Client: The target is an N-acetyltransferase domain-containing protein, and its site mixes hydrophobic and aromatic side chains with charged ones across helices, strands and loops. How does a 70-residue minibinder cover the greasy parts without stranding polar groups away from water?

The target sequence is: MKIIETERLYLRELLIDDKKELMKVLSNPESMEFYPNPFSEEKVEKWIQWNIENYKKYKHGLWAVILKEGEVFIGDCGITIQNIGDETVPEIGFHIIKEYCNRGFATEAALACKEYAFKILHYPEIFSYTAVRNIPSQKVAEKIGMRIYKYFEKYGEKQIVRVASNKVP

The starting binder is: DFDDHSEQFLDWQLRRAERAFMRYARRRGLSGGEIAEQWARIRSEILRLWKAGDVLSVLRRLARLERAAQ

A model of the two together, with the target as the first chain:
Amino acid sequence: MKIIETERLYLRELLIDDKKELMKVLSNPESMEFYPNPFSEEKVEKWIQWNIENYKKYKHGLWAVILKEGEVFIGDCGITIQNIGDETVPEIGFHIIKEYCNRGFATEAALACKEYAFKILHYPEIFSYTAVRNIPSQKVAEKIGMRIYKYFEKYGEKQIVRVASNKVP
Amino acid sequence: DFDDHSEQFLDWQLRRAERAFMRYARRRGLSGGEIAEQWARIRSEILRLWKAGDVLSVLRRLARLERAAQ
Repeated sequence: MKIIETERLYLRELLIDDKKELMKVLSNPESMEFYPNPFSEEKVEKWIQWNIENYKKYKHGLWAVILKEGEVFIGDCGITIQNIGDETVPEIGFHIIKEYCNRGFATEAALACKEYAFKILHYPEIFSYTAVRNIPSQKVAEKIGMRIYKYFEKYGEKQIVRVASNKVP
Repeated sequence: DFDDHSEQFLDWQLRRAERAFMRYARRRGLSGGEIAEQWARIRSEILRLWKAGDVLSVLRRLARLERAAQ
């Protein structure tokens, strides 16, 4: 079932059977440069299961990003509940397979997730955070209209948090 | 991160709801007794919806309260 559809993409719930495709990004050291380590196969399985539980608990999570042309699995993107220092907030996250980076797909998916958070989930604000050195991720947040909110420490390094406000709650 | 933050999320939503209600109460000139009684009902409603797993209704209730507080 398509949760979100855009010009080039659709997003659907992750399935256990997505493990091999999702490993192409989460187990890739280059793609996971800003994380402590790339994910083992077992950790990718747990990531998928965690999102399946998120769908039950919150009615959202990270979804599979499918390129409509050819029905190609290109990564994940969605909304999860995260701690940013002492605040607990809905956060847009994404991981796009390297071969599909720099084609506007992350921005397209993240923008659609922002609209979903406002129009379907009725969140008053939606957040995104990343390591300060993660310039590509920061540019995605900027392109979807998010503004700098605060900084906090995680993974032994400084994180930058951006926010967008819902103008039609 | 993929830890369970649901208790902290609920606490954050309750604080958000209380702030919106207090803005509404101030604007309407509610007495202290009215404030206590109405907040208790709102808080209980949010907690009931949360306990039932109805997160979308929690979020809709908060949106309604925030609109009323404007």

Consultant: Every effect here comes from comparing predicted interfaces, so structures and outcomes alike are computed, not measured. At the start, the binder's helix 1 sets F9 against target Y58, I81 and Y123, while helix 3 sets L59 against target L121 and Y123. Each trial makes swaps in the baseline, meaning the best binder so far, and is judged against it.

Client: What happens in trial 1, with D1K and F9V?

Consultant: The modelled interface deteriorates. Binder D1, in the opening loop, only grazes target Y155, whereas F9 sits among hydrophobic side chains that valine may be too short to reach. The variant has no reliable placement, and neither swap is tested separately.

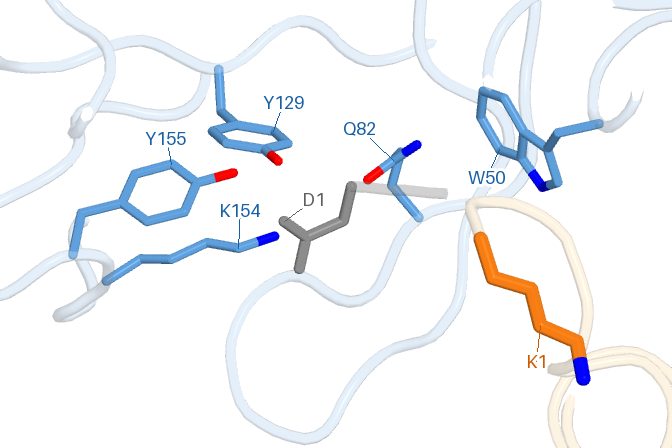
D1K is overlaid on the earlier pose near target W50, K154 and Y155, with the old side chain gray, the new one orange and target residues blue. Each close-up shows one of several predicted models, with close polar atoms joined by dashes; the description keeps to bonds found in a majority of the models.

Client: And trial 2, D1A with L56Q?

Consultant: Computed binding goes down. In the baseline, L56 on helix 3 leans against target K59, and polar glutamine may be a poorer partner for lysine's hydrocarbon stem. The new pose is too uncertain to confirm that, and D1A could contribute.

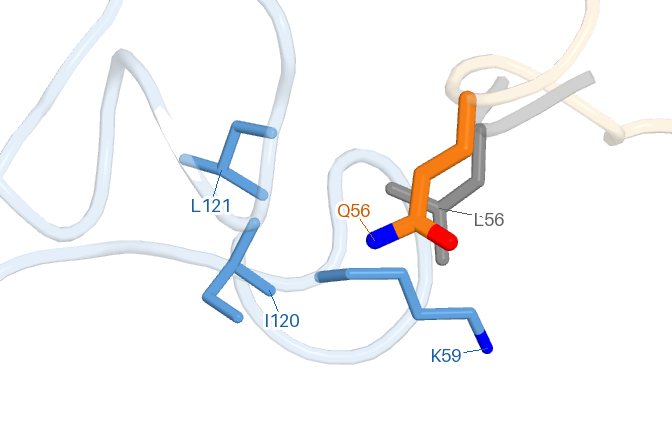
L56Q is shown with target K59, I120 and L121.

Client: Trial 3 combines R16K and V55I. How does it fare?

Consultant: The pair is predicted to be damaging. Binder R16 on helix 1 rests on target P124, and binder V55 on helix 3 on target Y58. Both swaps keep the chemical class but change the shape, so fit may matter, although the new contacts cannot be read with confidence.

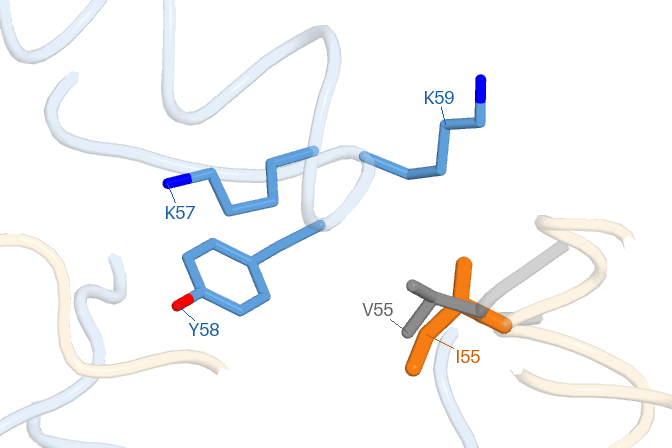
V55I is shown with target K57, Y58 and K59.

Client: What does F9M do alone, in trial 4?

Consultant: It lowers computed binding, so the starting design remains the baseline. Methionine is still hydrophobic, but it puts a flexible chain where a flat ring meets target Y58, I81 and Y123, and no dependable pose emerges. Being greasy is apparently not enough here.

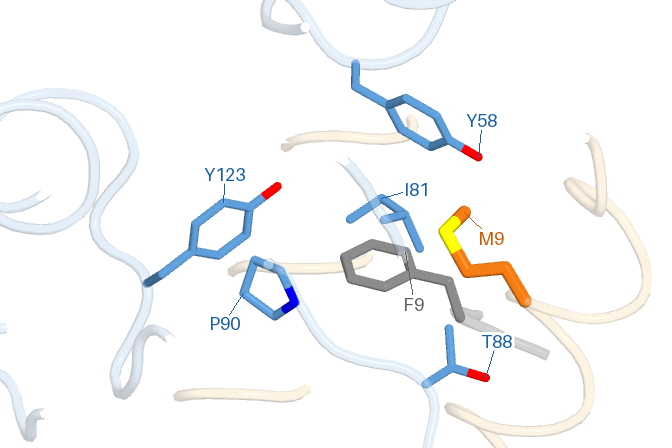
F9M is shown with target Y58, I81 and Y123.

Client: What about R23H in trial 5?

Consultant: The modelled interface improves, and this becomes the baseline. Neither arginine nor histidine at this helix 1 position keeps a steady contact with the target. Elsewhere, binder R16 gains a hydrogen bond to the backbone of target H122. The effect seems indirect, and the contacts do not explain how it arises.

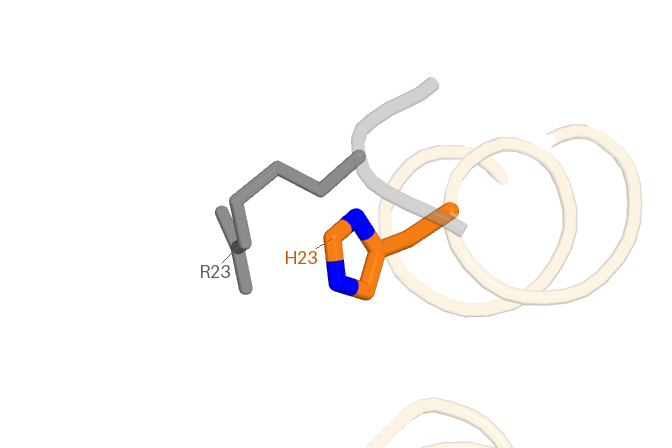
R23H is shown with no target residue near enough to draw.

Client: Trial 6 brings H5L, F9L and R60A. What follows?

Consultant: Computed binding goes down sharply. In the baseline, H5 and F9, a turn apart on helix 1, share target I81, while binder R60 on helix 3 just brushes target H122. Reshaping the two neighbours together may disturb their packing, but the variant cannot be placed reliably and no single swap can be blamed.

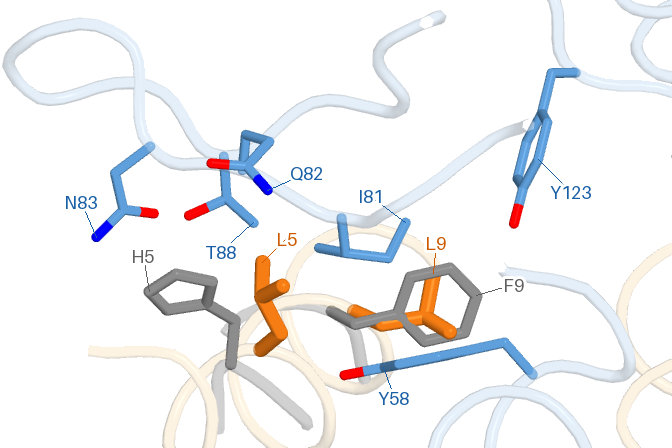
F9L and H5L are overlaid on the earlier pose near target Y58, I81, N83 and Y123.

Client: And D1S by itself, in trial 7?

Consultant: It is predicted to be damaging and is dropped. The binder's aspartate lightly touches target W50, Q82, K154 and Y155, and serine keeps all but Y155. Losing a negative charge near that lysine might matter, though such faint contacts explain little.

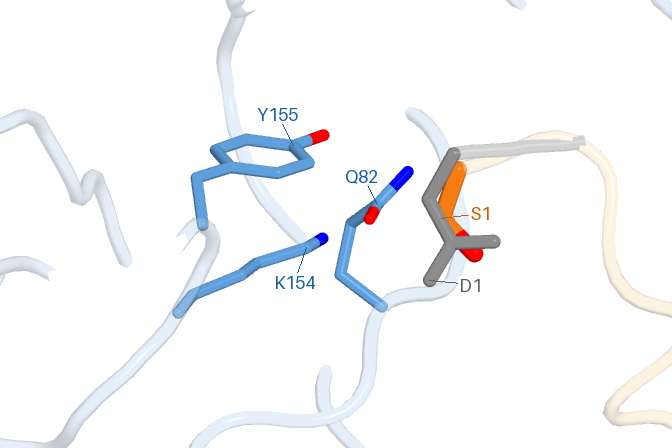
D1S is shown with target Q82, K154 and Y155.

Client: How does trial 8 go, with D3I, H5T and F9G?

Consultant: The modelled interface deteriorates badly, and the baseline stands. Binder D3 only skims target W50, but H5 and F9 provide helix 1's packing around target I81. Glycine removes a side chain entirely and tends to loosen helices. That is a plausible cause, though with three swaps and no trustworthy pose it remains an inference.

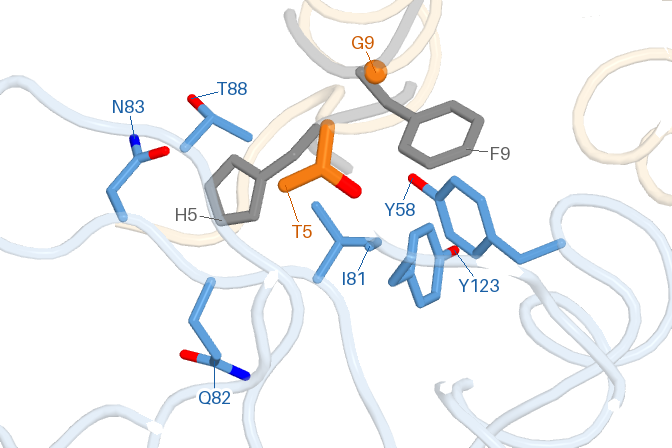
F9G and H5T are overlaid on the earlier pose near target Y58, I81, N83 and Y123.

Client: Trial 9 has F9L, Q13L and L59T. What is the result?

Consultant: Computed binding goes up greatly, and all three swaps enter the baseline. On helix 3, L59 lay against target L121 and Y123. The new threonine hydrogen-bonds to the backbone of target L121 and nestles against H122 and Y123, its hydroxyl offering chemistry that leucine lacks.

On helix 1, L9 keeps target Y58 and I81 but gives up Y123, which binder L13 only grazes, as glutamine did. Binder W12 shifts from target Y123 to V89, binder H5 gains target T88, and binder S6 gains target Y58. Target H122 loses its hydrogen bond from binder R16 and its packing with binder A63. Since F9L also appears in trial 6, its value probably depends on the swaps around it.

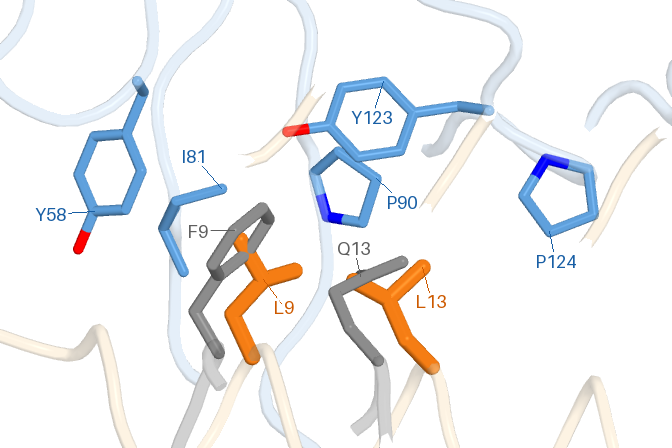
F9L and Q13L are shown with target Y58, I81, P90 and Y123.

Client: What do H5V and Q8R do in trial 10?

Consultant: Together they are predicted to be advantageous, and both carry forward. On helix 1, valine keeps histidine's contact with target I81 but lets go of T88. Binder R8 lies against target T88 as glutamine did, and adds hydrogen bonds to it and to target N83. Arginine's reach and hydrogen-bond donors plausibly suit this polar edge. The gain comes despite binder F2 losing target K43 and binder S6 losing a backbone hydrogen bond with target Y58.

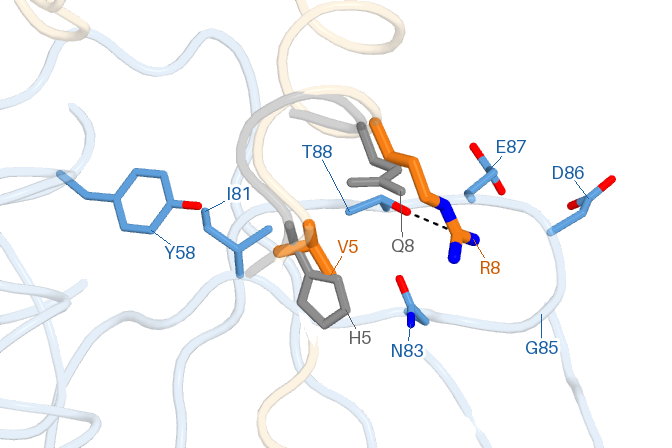
H5V and Q8R are shown with target I81, N83 and T88.

Client: And F2P with R19S, in trial 11?

Consultant: The pair is predicted to be tolerated, with about the same result as the baseline, which stays. In the binder's opening loop, P2 trades a light touch on target W50 for a backbone hydrogen bond with target K57. On helix 1, S19 loses arginine's salt bridge to target E125, and binder L13 loses packing against target Y123. The gain and losses may cancel.

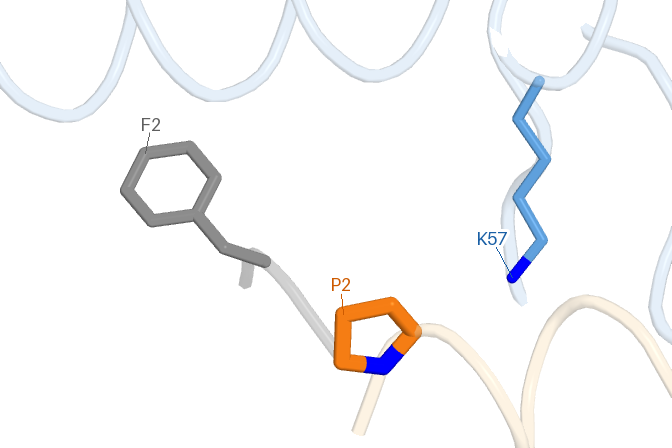
F2P is shown near target K57, with the old binder overlaid on the new pose.

Client: Trial 12 pairs D1S with E66Y. How does that compare?

Consultant: The modelled interface improves, and both swaps join the baseline. On helix 3, E66 met only target P169, whereas tyrosine covers both P124 and P169, and aromatic rings often stack well on proline. Binder S1 has no lasting contact. Binder F2 gains target K57 and binder R16 gains a salt bridge to target E87, while binder L13 loses packing against target Y123. Because D1S alone lowers computed binding in trial 7, tyrosine is the likelier contributor, though it is never tested alone.

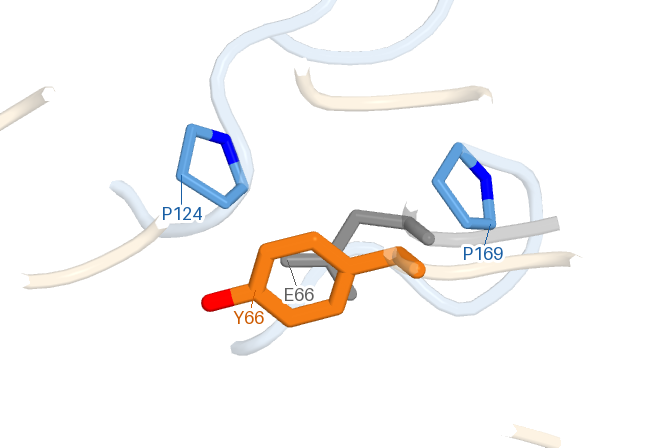
E66Y is shown with target P124 and P169.

Client: What happens with W12M in trial 13?

Consultant: Computed binding goes down steeply, so tryptophan stays. From helix 1, its broad ring system spans target V89, P90, P124, E125 and F127, while methionine merely brushes target T88, V89 and P90. Binder R16 and L62 also lose their packing against target P124, and binder R19 loses its salt bridge. A new contact between binder S6 and target Y58 does not compensate. Tryptophan appears both to fill this surface and to hold its neighbours in position.

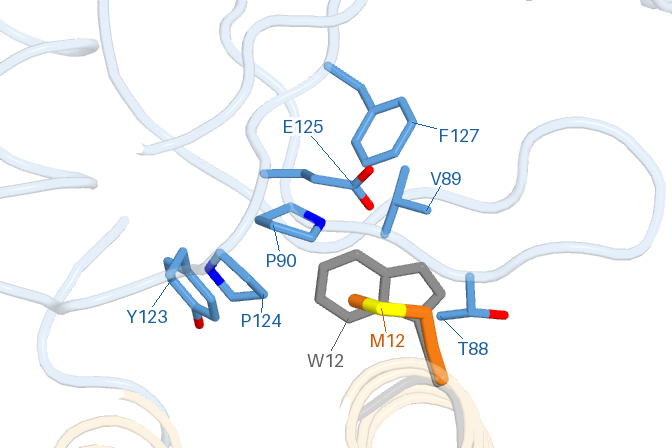
W12M is shown with target V89, P90, P124, E125 and F127.

Client: What about trial 14, R8N and R19E?

Consultant: These swaps are predicted to be damaging and are not kept. Binder N8 still touches target T88 but loses the hydrogen bond, perhaps because it is shorter. Binder E19 gives up the salt bridge to target E125 and brings a like charge toward it. Either loss could matter, although trial 11 suggests that this bridge can sometimes be spared.

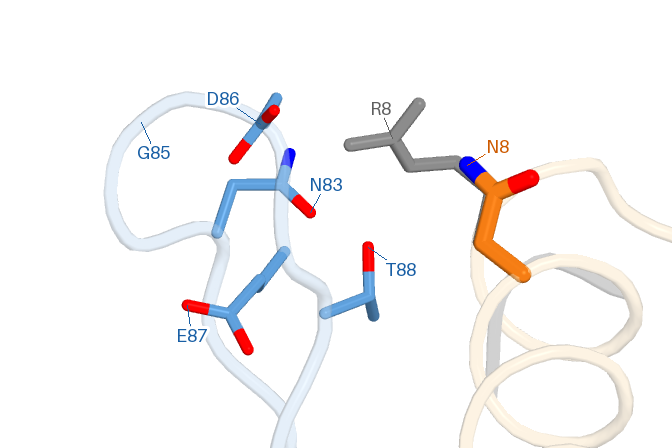
R8N is shown with target N83, D86, E87 and T88.

Client: Trial 15 makes L9A and R16N. What is the outcome?

Consultant: The modelled interface deteriorates severely, leaving the baseline unchanged. Binder L9 covers target Y58 and I81, while binder R16 forms salt bridges with target E87 and E125 and rests on P124. The variant has no credible pose, but alanine probably leaves a gap, and neutral asparagine cannot form salt bridges. Their shares cannot be separated.

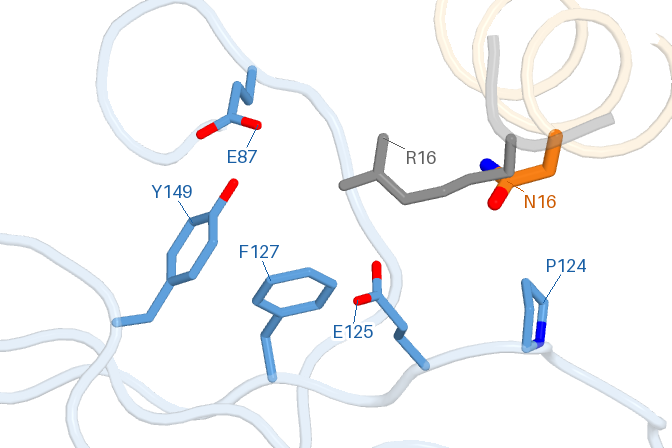
R16N is shown with target E87, P124 and E125.

Client: And L62K with A63V, in trial 16?

Consultant: The pair is predicted to be very damaging and is discarded. On helix 3, K62 still meets target P124, as leucine did, but V63 contacts target H122 where alanine contacted P169. Binder Y66 also loses target P124. A charge beside proline, or a branched side chain in tight space, may unsettle this helix.

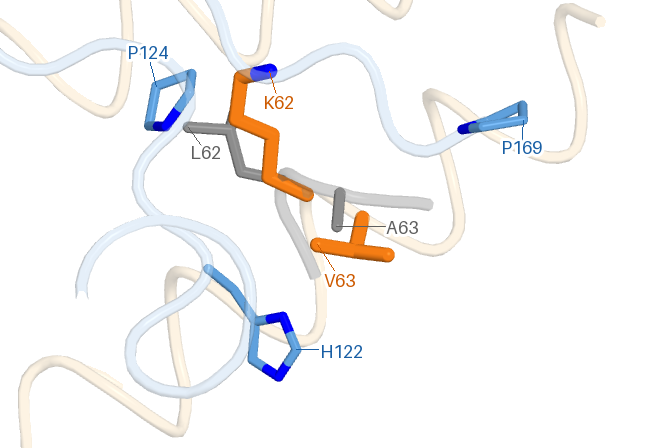
A63V and L62K are shown with target H122, P124 and P169.

Client: Which design comes out best overall?

Consultant: The baseline from trial 12, carrying D1S, H5V, Q8R, F9L, Q13L, R23H, L59T and E66Y. Its computed binding is far better than the starting design's, and its interface is predicted with confidence.

Its sequence is: SFDDVSERLLDWLLRRAERAFMHYARRRGLSGGEIAEQWARIRSEILRLWKAGDVLSVTRRLARLYRAAQ

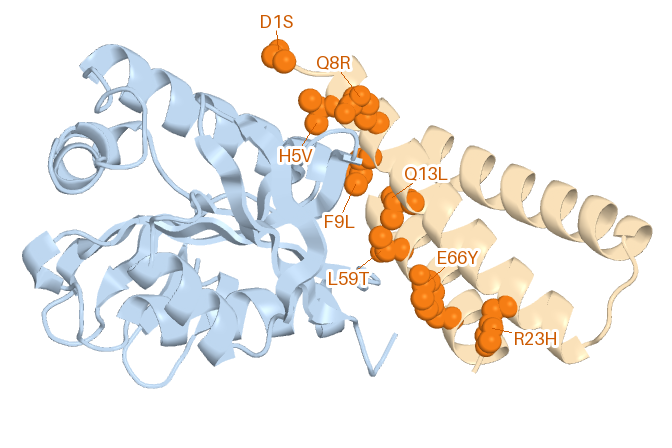
The whole final complex has the target in pale blue and the binder in pale orange, with side chains that differ from the start as orange spheres.

Client: So what does this target want from a binder?

Consultant: The predictions favor two helices with close hydrophobic packing bordered by hydrogen bonds and positive charge. On helix 1, the clearest preference is a large aromatic, W12, over target V89, P90, P124 and F127. Binder V5 and L9 cover target I81, with the leucine also reaching Y58, although leucine is favored only alongside Q13L and L59T. Arginines suit the border: binder R8 hydrogen-bonds to target T88, binder R16 pairs with target E87 and E125, and binder R19 adds a seemingly less essential bridge.

On helix 3, the favored design uses the small polar T59 to reach the backbone of target L121. Binder V55 and L56 rest on target Y58 and L121, while binder L62, A63 and Y66 offer a hydrophobe, a small side chain and a ring to target P124 and P169.

The predictions disfavor methionine in place of the ring at binder position 9 or 12. With less certainty, because those swaps come in groups, they also disfavor small side chains at 9, shorter ones at 16, negative charge at 19, and charge at 62 combined with extra bulk at 63.